Designing a nanobody against a Cro/Cl family transcriptional regulator

The target is a Cro/Cl family transcriptional regulator from Chloroflexota.

Target sequence: MMAYWRVREIAEPERWSARKLAQASGLAYNTVWLIWTGKAKRADLETLEAIARVLKVTPGELIGSGEGATTVQEA

Starting nanobody, numbered sequentially along the chain: QVQLVESGGGSVQAGGSLRLSCAASGSISSIRVMGWFRQAPGKEREGVAALRVLSRATYYANSVKGRFTVSLDNAKNTVYLQMNSLKPEDTALYYCAAAEEIPNYRISDEEYDYWGQGTQVTVSA

Predicted starting complex, target first:
């Protein structure tokens, strides 16, 4: 079982990019890029809240678990 | 300027199914979310389901989750509400609504810009 990032999955269909998301959330580009690509190993709660506020989701929705890393992106 | 026209309401026995349709026309390229609301006599209007137009992400009120399905046909600019396992408590006037900005609340009526006239759904015991 492994937690994984759902930020790209949520954001990209709504026409976000990692750079635009970083700008809108007030976060450093590299911070968002590591989350976007699924490489980030940790993130502050403030980082999750900033991204969630921009995407209009809850912070918990940004993280998946128990479902595996090979989920097909769906509409 | 967006016009919304609902159809598909009617009467059905408990346990039955209905499908509501909402055809959108006008300046629809600006619409980011479409949703369904309902108002039963003597009650406040409540959100039922919503769908984000671009991602197709959907949201449901807990009282209808698992029984109702919202979907979008882009070719017809029409959103549907498939209602299964209907209960008498589902009896209400159902409204289609659309918003130009994704609401801060998933199914909050005060953040929706355009509204249809409503279609009656009646579920008898």
């Amino acid at each position: 079982m492994m937690a994984y990032w759902r930020v790209r999955e949520i954001a990209e269909p709504e026409r976000w990019s990692a750079r635009k998301l970083a700008q809108a959330s007030g976060l450093a580009y590299n911070t968002v890029w590591l989350i976007w690509t699924g490489k980030a190993k940790r993130a502050d709660l403030e980082t999750l809240e900033a991204i969630a506020r921009v995407l209009k989701v809850t912070p918990g929705e940004l993280i998946g678990s128990g479902e595996g890393a090979t989920t097909v992106q769906e509409a | 300027q967006v016009q919304l026209v609902e159809s598909g309401g009617g009467s059905v026995q408990a346990g039955g199914s209905l499908r509501l349709s909402c055809a959108a026309s006008g300046s629809i390229s600006s619409i980011r979310v479409m949703g369904w609301f309902r108002q039963a006599p003597g009650k406040e209007r409540e959100g039922v389901a919503a769908l984000r137009v671009l991602s197709r992400a959907t949201y449901y009120a807990n009282s209808v989750k698992g029984r109702f399905t919202v979907s979008l046909d882009n070719a017809k600019n029409t959103v549907y509400l498939q209602m299964n396992s209907l209960k008498p408590e589902d009896t209400a006037l159902y409204y289609c609504a659309a918003a130009e900005e994704i609401p801060n609340y998933r199914i909050s009526d005060e953040e929706y810009d355009y509204w249809g006239q409503g279609t009656q759904v009646t579920v008898s015991a």

Every structure and every effect on binding described here is a computed prediction, not a measurement.

The first variant carries R106S, in the binder's CDR3 loop, and is inferior by the score to the starting design. A long, positively charged side chain gives way to a short, neutral one. Neither molecule is placed reliably on the target, so contacts cannot explain the difference. The starting design remains the incumbent, the best design so far.

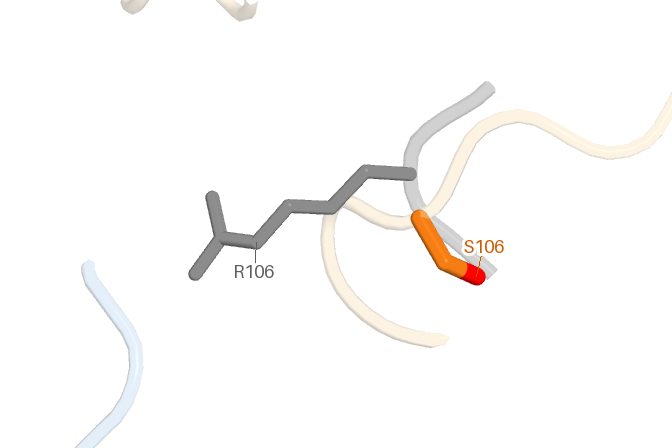
R106S, with the old binder laid onto the new pose, shows the old side chain in gray and the new in orange; target residues, blue in close-ups, are too distant to appear here. The close-ups each come from a single predicted structure, whose polar contacts are dashed; only those that persist from model to model count as bonds in the text.

N104D, also in CDR3, leaves predicted binding essentially unchanged. Aspartate keeps the shape of asparagine and adds a negative charge, but the binder's position on the target is uncertain with either residue. The edit is not kept.

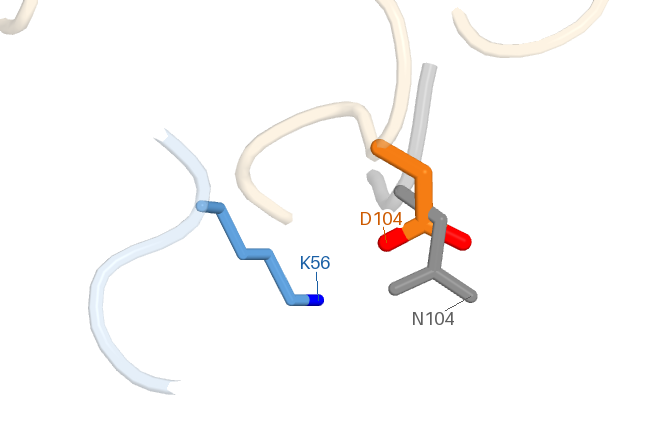
N104D is shown with target Lys56.

With I107Y, further along CDR3, predicted binding is improved. The binder now has a credible pose, although its Tyr107 makes no consistent contact with the target. The aromatic side chain may help indirectly, perhaps by settling the loop, but the contacts do not establish this. The variant becomes the incumbent.

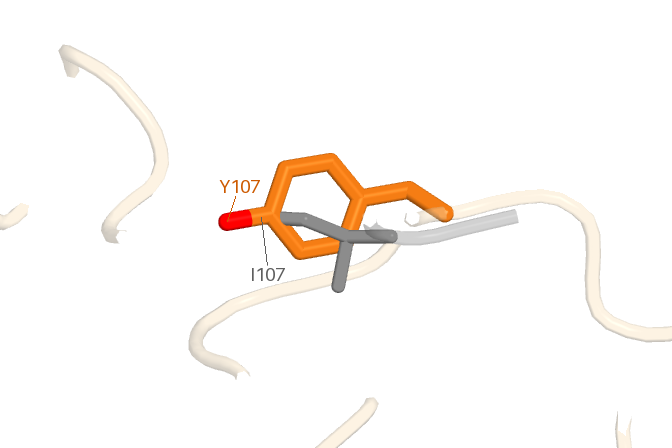
I107Y is shown with the old binder laid onto the new pose and no target residue near enough to draw.

R106L, made with Tyr107 in place, is far inferior by the score. In the incumbent, binder Arg106 forms a salt bridge with Glu61, on a target helix. Leucine can neither pair with that charge nor donate a side-chain hydrogen bond, and the variant has no dependable pose. Both serine and leucine fall short of arginine here, which suggests that its charge and reach matter.

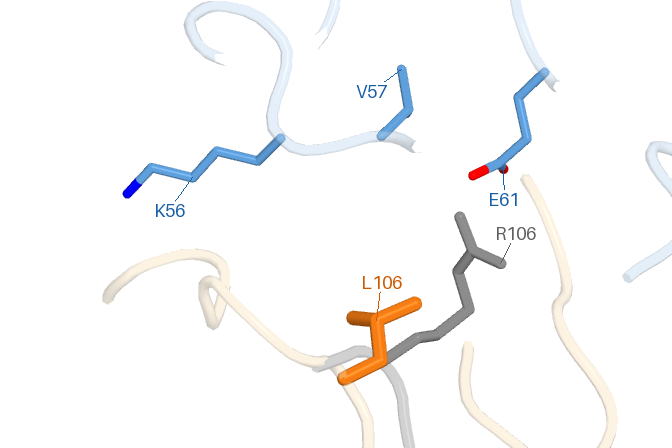
R106L is shown with target Lys56, Val57 and Glu61.

S55E, in CDR2, sharply reduces predicted binding. Binder Ser55 rests against Pro13 and Glu14 in a target loop and hydrogen-bonds to Glu14. With glutamate, the model no longer settles on an arrangement of the two proteins. A likely reason is that the edit brings a negative charge up to an acidic residue while removing a hydrogen-bond donor.

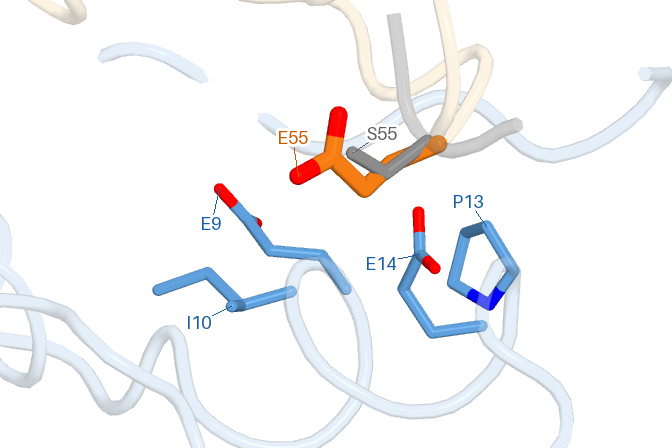
S55E is shown with target Glu9, Ile10, Pro13 and Glu14.

The variant with R52L, another CDR2 edit, is far inferior to the incumbent by the score. Binder Arg52 hydrogen-bonds to the backbone of target Leu55 and Lys56. Loops often leave backbone carbonyls exposed, and arginine's guanidinium group is well suited to meet them. Leucine has no equivalent donors, which may be why the pose becomes uncertain.

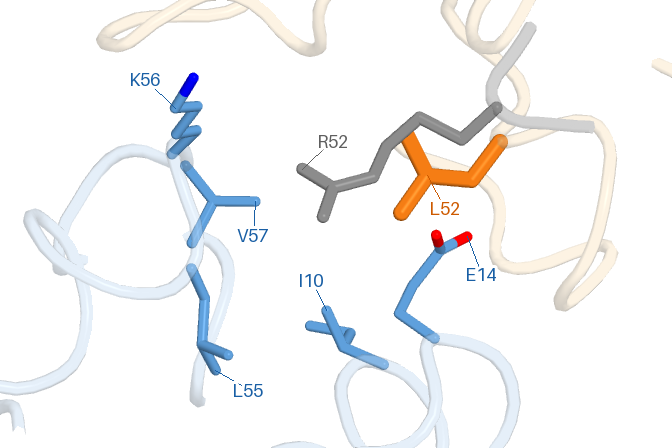
R52L is shown with target Ile10, Glu14, Leu55, Lys56 and Val57.

S55N is superior by the score. Like the serine it replaces, binder Asn55 lies against target Pro13 and Glu14 and hydrogen-bonds to Glu14, but it also makes a hydrogen bond to the backbone of Ile10. The pose shifts, and binder Tyr59 gains a hydrogen bond to target Glu61. The longer, neutral amide appears to reach an extra partner without adding charge, though the shift may also contribute. The incumbent now carries S55N/I107Y.

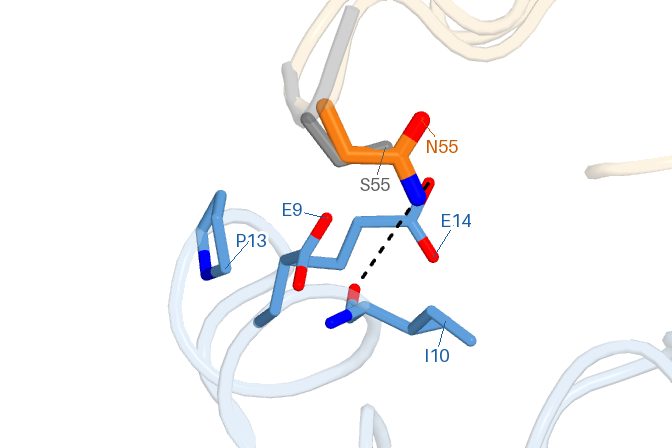
S55N is shown with target Glu9, Ile10, Pro13 and Glu14.

With Y59K, in CDR2, predicted binding is reduced. Binder Tyr59 both leans on target Glu61 and hydrogen-bonds to it. Lysine might seem a natural partner for that glutamate, but the pose changes and Lys59 instead touches Glu74, near the target's C terminus, without forming a salt bridge. A complementary charge apparently does not replace the fit of the tyrosine.

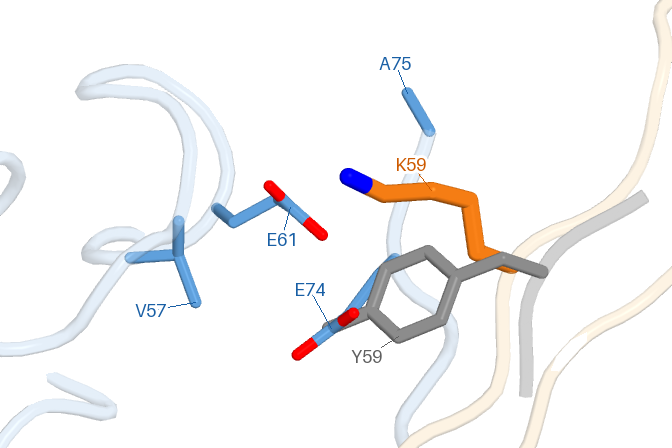
Y59K is shown with target Val57, Glu61, Glu74 and Ala75.

Y59L, at the same position, is far inferior by the score. Leucine retains some nonpolar bulk but lacks the flat ring and hydroxyl that tyrosine offers to target Glu61, and the binder can no longer be placed with confidence. Hydrophobicity alone seems insufficient here.

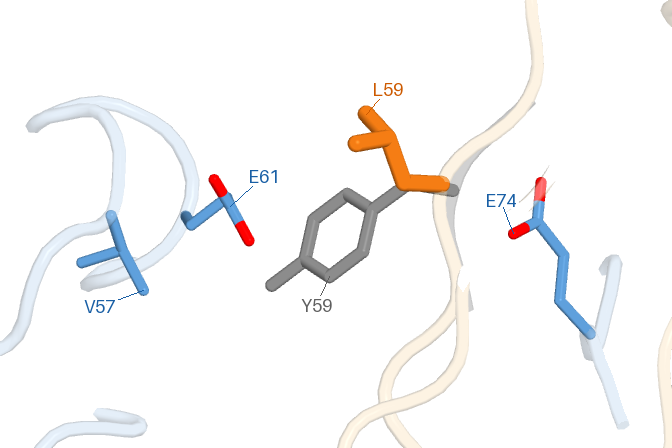
Y59L, laid onto the earlier design's pose, is shown with target Val57, Glu61 and Glu74.

N55F reduces predicted binding. In an altered pose, binder Phe55 sits against Glu9 and Ile10 on a target helix. It gives up the asparagine's contact with Pro13 and its hydrogen bonds to Glu14 and the Ile10 backbone. The ring's new packing probably does not repay the loss of these polar interactions, and Asn55 stays.

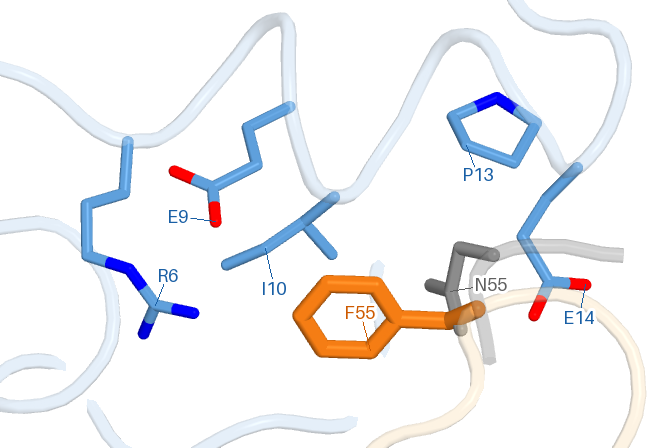
N55F is shown with target Arg6, Glu9, Ile10, Pro13 and Glu14.

L54I exchanges a CDR2 leucine for its isomer, and predicted binding is greatly reduced. Binder Leu54 lies against target Glu14, whereas the isoleucine variant has no well-defined pose. That contact alone hardly explains so large an effect. Isoleucine branches closer to the backbone and may disturb the loop that also presents binder Arg52 and Asn55.

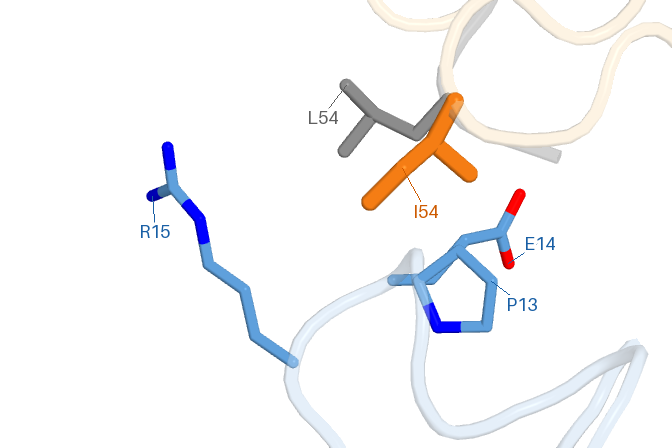
L54I, laid onto the earlier design's pose, is shown with target Pro13, Glu14 and Arg15.

R52A is far inferior by the score. In the present incumbent, binder Arg52 forms a salt bridge with target Glu14 as well as hydrogen bonds to the backbone of Leu55 and Lys56, so it spans two target loops. Alanine's methyl group can supply none of these bonds, and no reliable complex emerges. Together with R52L, this points to a need for a long, charged donor.

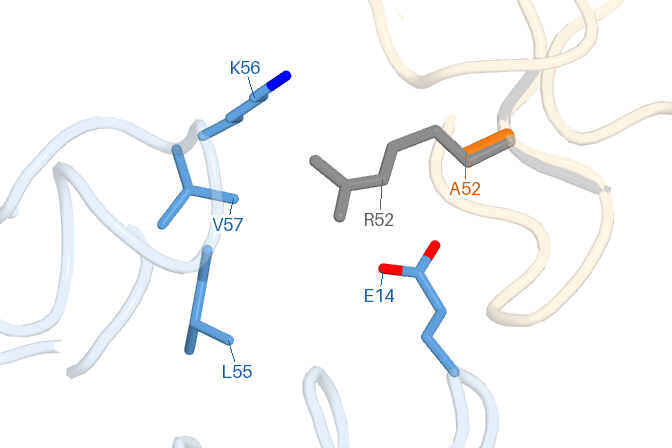
R52A, laid onto the earlier design's pose, is shown with target Glu14, Leu55, Lys56 and Val57.

For Y59D, predicted binding is much reduced. The edit removes the tyrosine that engages target Glu61, and the binder's placement becomes uncertain. Repulsion between the two carboxylates may play a part. Since lysine and leucine are also inferior here, however, the simplest common explanation is loss of the tyrosine's shape and hydrogen bond.

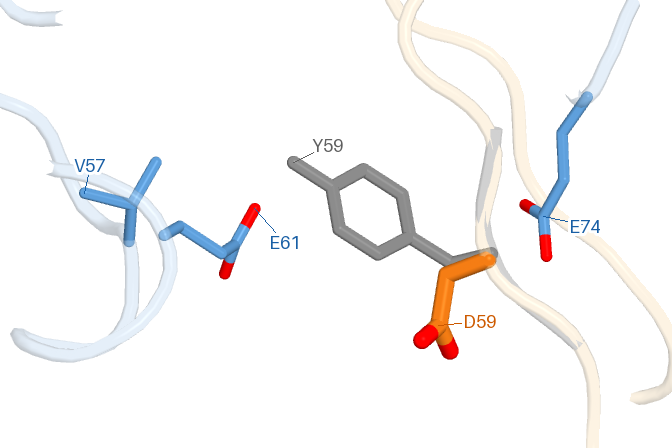
Y59D, laid onto the earlier design's pose, is shown with target Val57, Glu61 and Glu74.

A57L, in CDR2, is far superior by the score. Binder Ala57 has no persistent contact with the target, but Leu57 reaches Ile10 on the target helix, and the pose adjusts. The gain plausibly comes from burying two aliphatic side chains against each other, at a position with no existing interaction to sacrifice. The incumbent becomes S55N/A57L/I107Y.

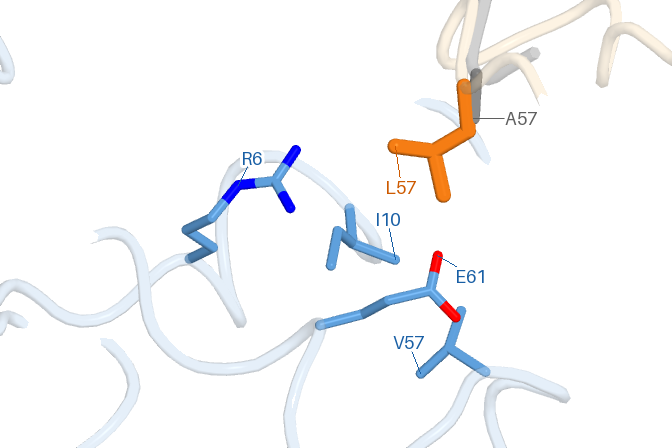
A57L is shown with target Arg6, Ile10, Val57 and Glu61.

N55S restores the original serine in this new background, and predicted binding is strongly reduced. Binder Ser55 still touches target Glu14 and hydrogen-bonds to it, now through its own backbone as well. It lacks the asparagine's bond to the Ile10 backbone and its contact with Pro13, and binder Arg52 loses its salt bridge to Glu14. Asn55 thus seems to support a network that extends beyond its own contacts.

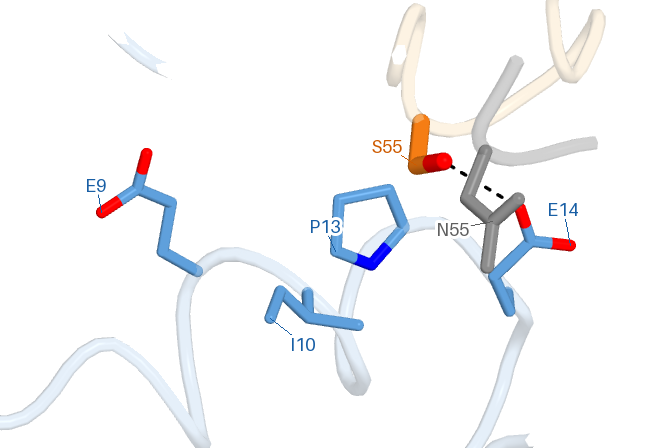
N55S is shown with target Glu9, Ile10, Pro13 and Glu14.

The N55V variant is far inferior by the score. Binder Val55 touches target Ile10, Pro13 and Glu14, the same residues that asparagine engages, but hydrogen-bonds to none of them. Filling the site is apparently not enough without the amide's polar bonds. The incumbent stands.

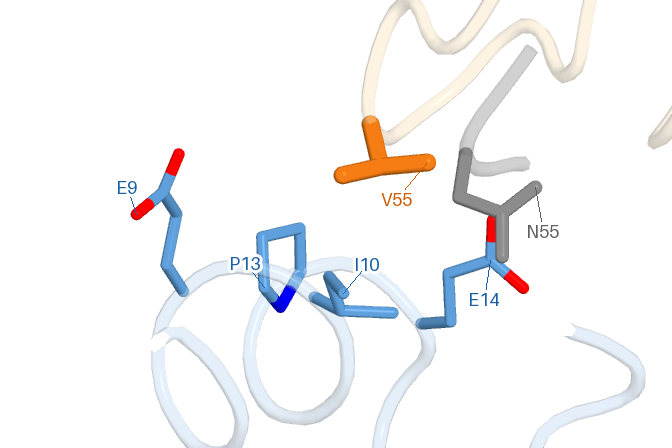
N55V is shown with target Glu9, Ile10, Pro13 and Glu14.

The best design overall is S55N/A57L/I107Y. It is far superior to the starting nanobody by the score, and its interface is predicted with confidence.

Final sequence: QVQLVESGGGSVQAGGSLRLSCAASGSISSIRVMGWFRQAPGKEREGVAALRVLNRLTYYANSVKGRFTVSLDNAKNTVYLQMNSLKPEDTALYYCAAAEEIPNYRYSDEEYDYWGQGTQVTVSA

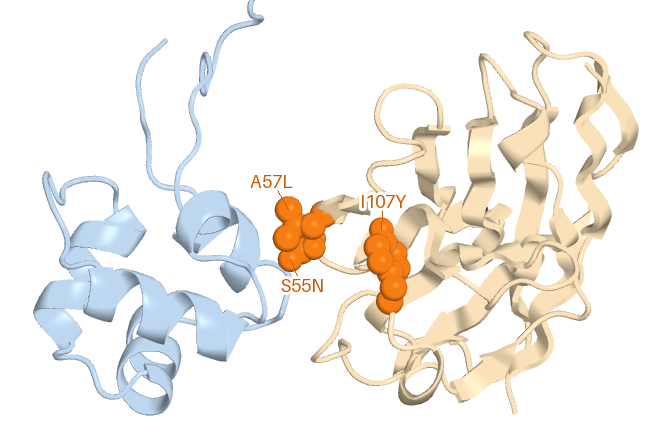
The final complex is shown with the target in pale blue, the binder in pale orange and the side chains that differ from the start as orange spheres.

The predictions favor a binder that offers hydrogen-bond donors and positive charge to target Glu14 and Glu61, satisfies nearby backbone groups and covers Ile10 with a nonpolar side chain. CDR2 carries most of this interface. Binder position 52 favors arginine, which links target Glu14 to the backbone of Leu55 and Lys56. Position 54 favors leucine against Glu14. Position 55 favors the neutral amide of asparagine, which lies on Pro13 and bonds to both Glu14 and the Ile10 backbone. Position 57 favors leucine, long enough to reach Ile10, and position 59 favors tyrosine, hydrogen-bonded to Glu61.

In CDR3, the predictions favor Arg106 for its salt bridge to target Glu61, and Tyr107 for a benefit that seems indirect. Binder Ile102 rests against target Lys56 and bonds to it through its own backbone, and binder Asn104 also hydrogen-bonds to that lysine. Their importance is unsettled, because Ile102 is never edited and Asn104 is edited only before a reliable pose appears.

The predictions disfavor replacing either interface arginine with a shorter, uncharged residue, placing acidic side chains at binder positions 55 or 59, and trading the hydrogen bonds of those positions for nonpolar bulk. Even plausible substitutes, such as isoleucine at 54, serine at 55 or lysine at 59, reduce predicted binding. At the interface, the favored edits add a contact while preserving the hydrogen bonds and salt bridges already there.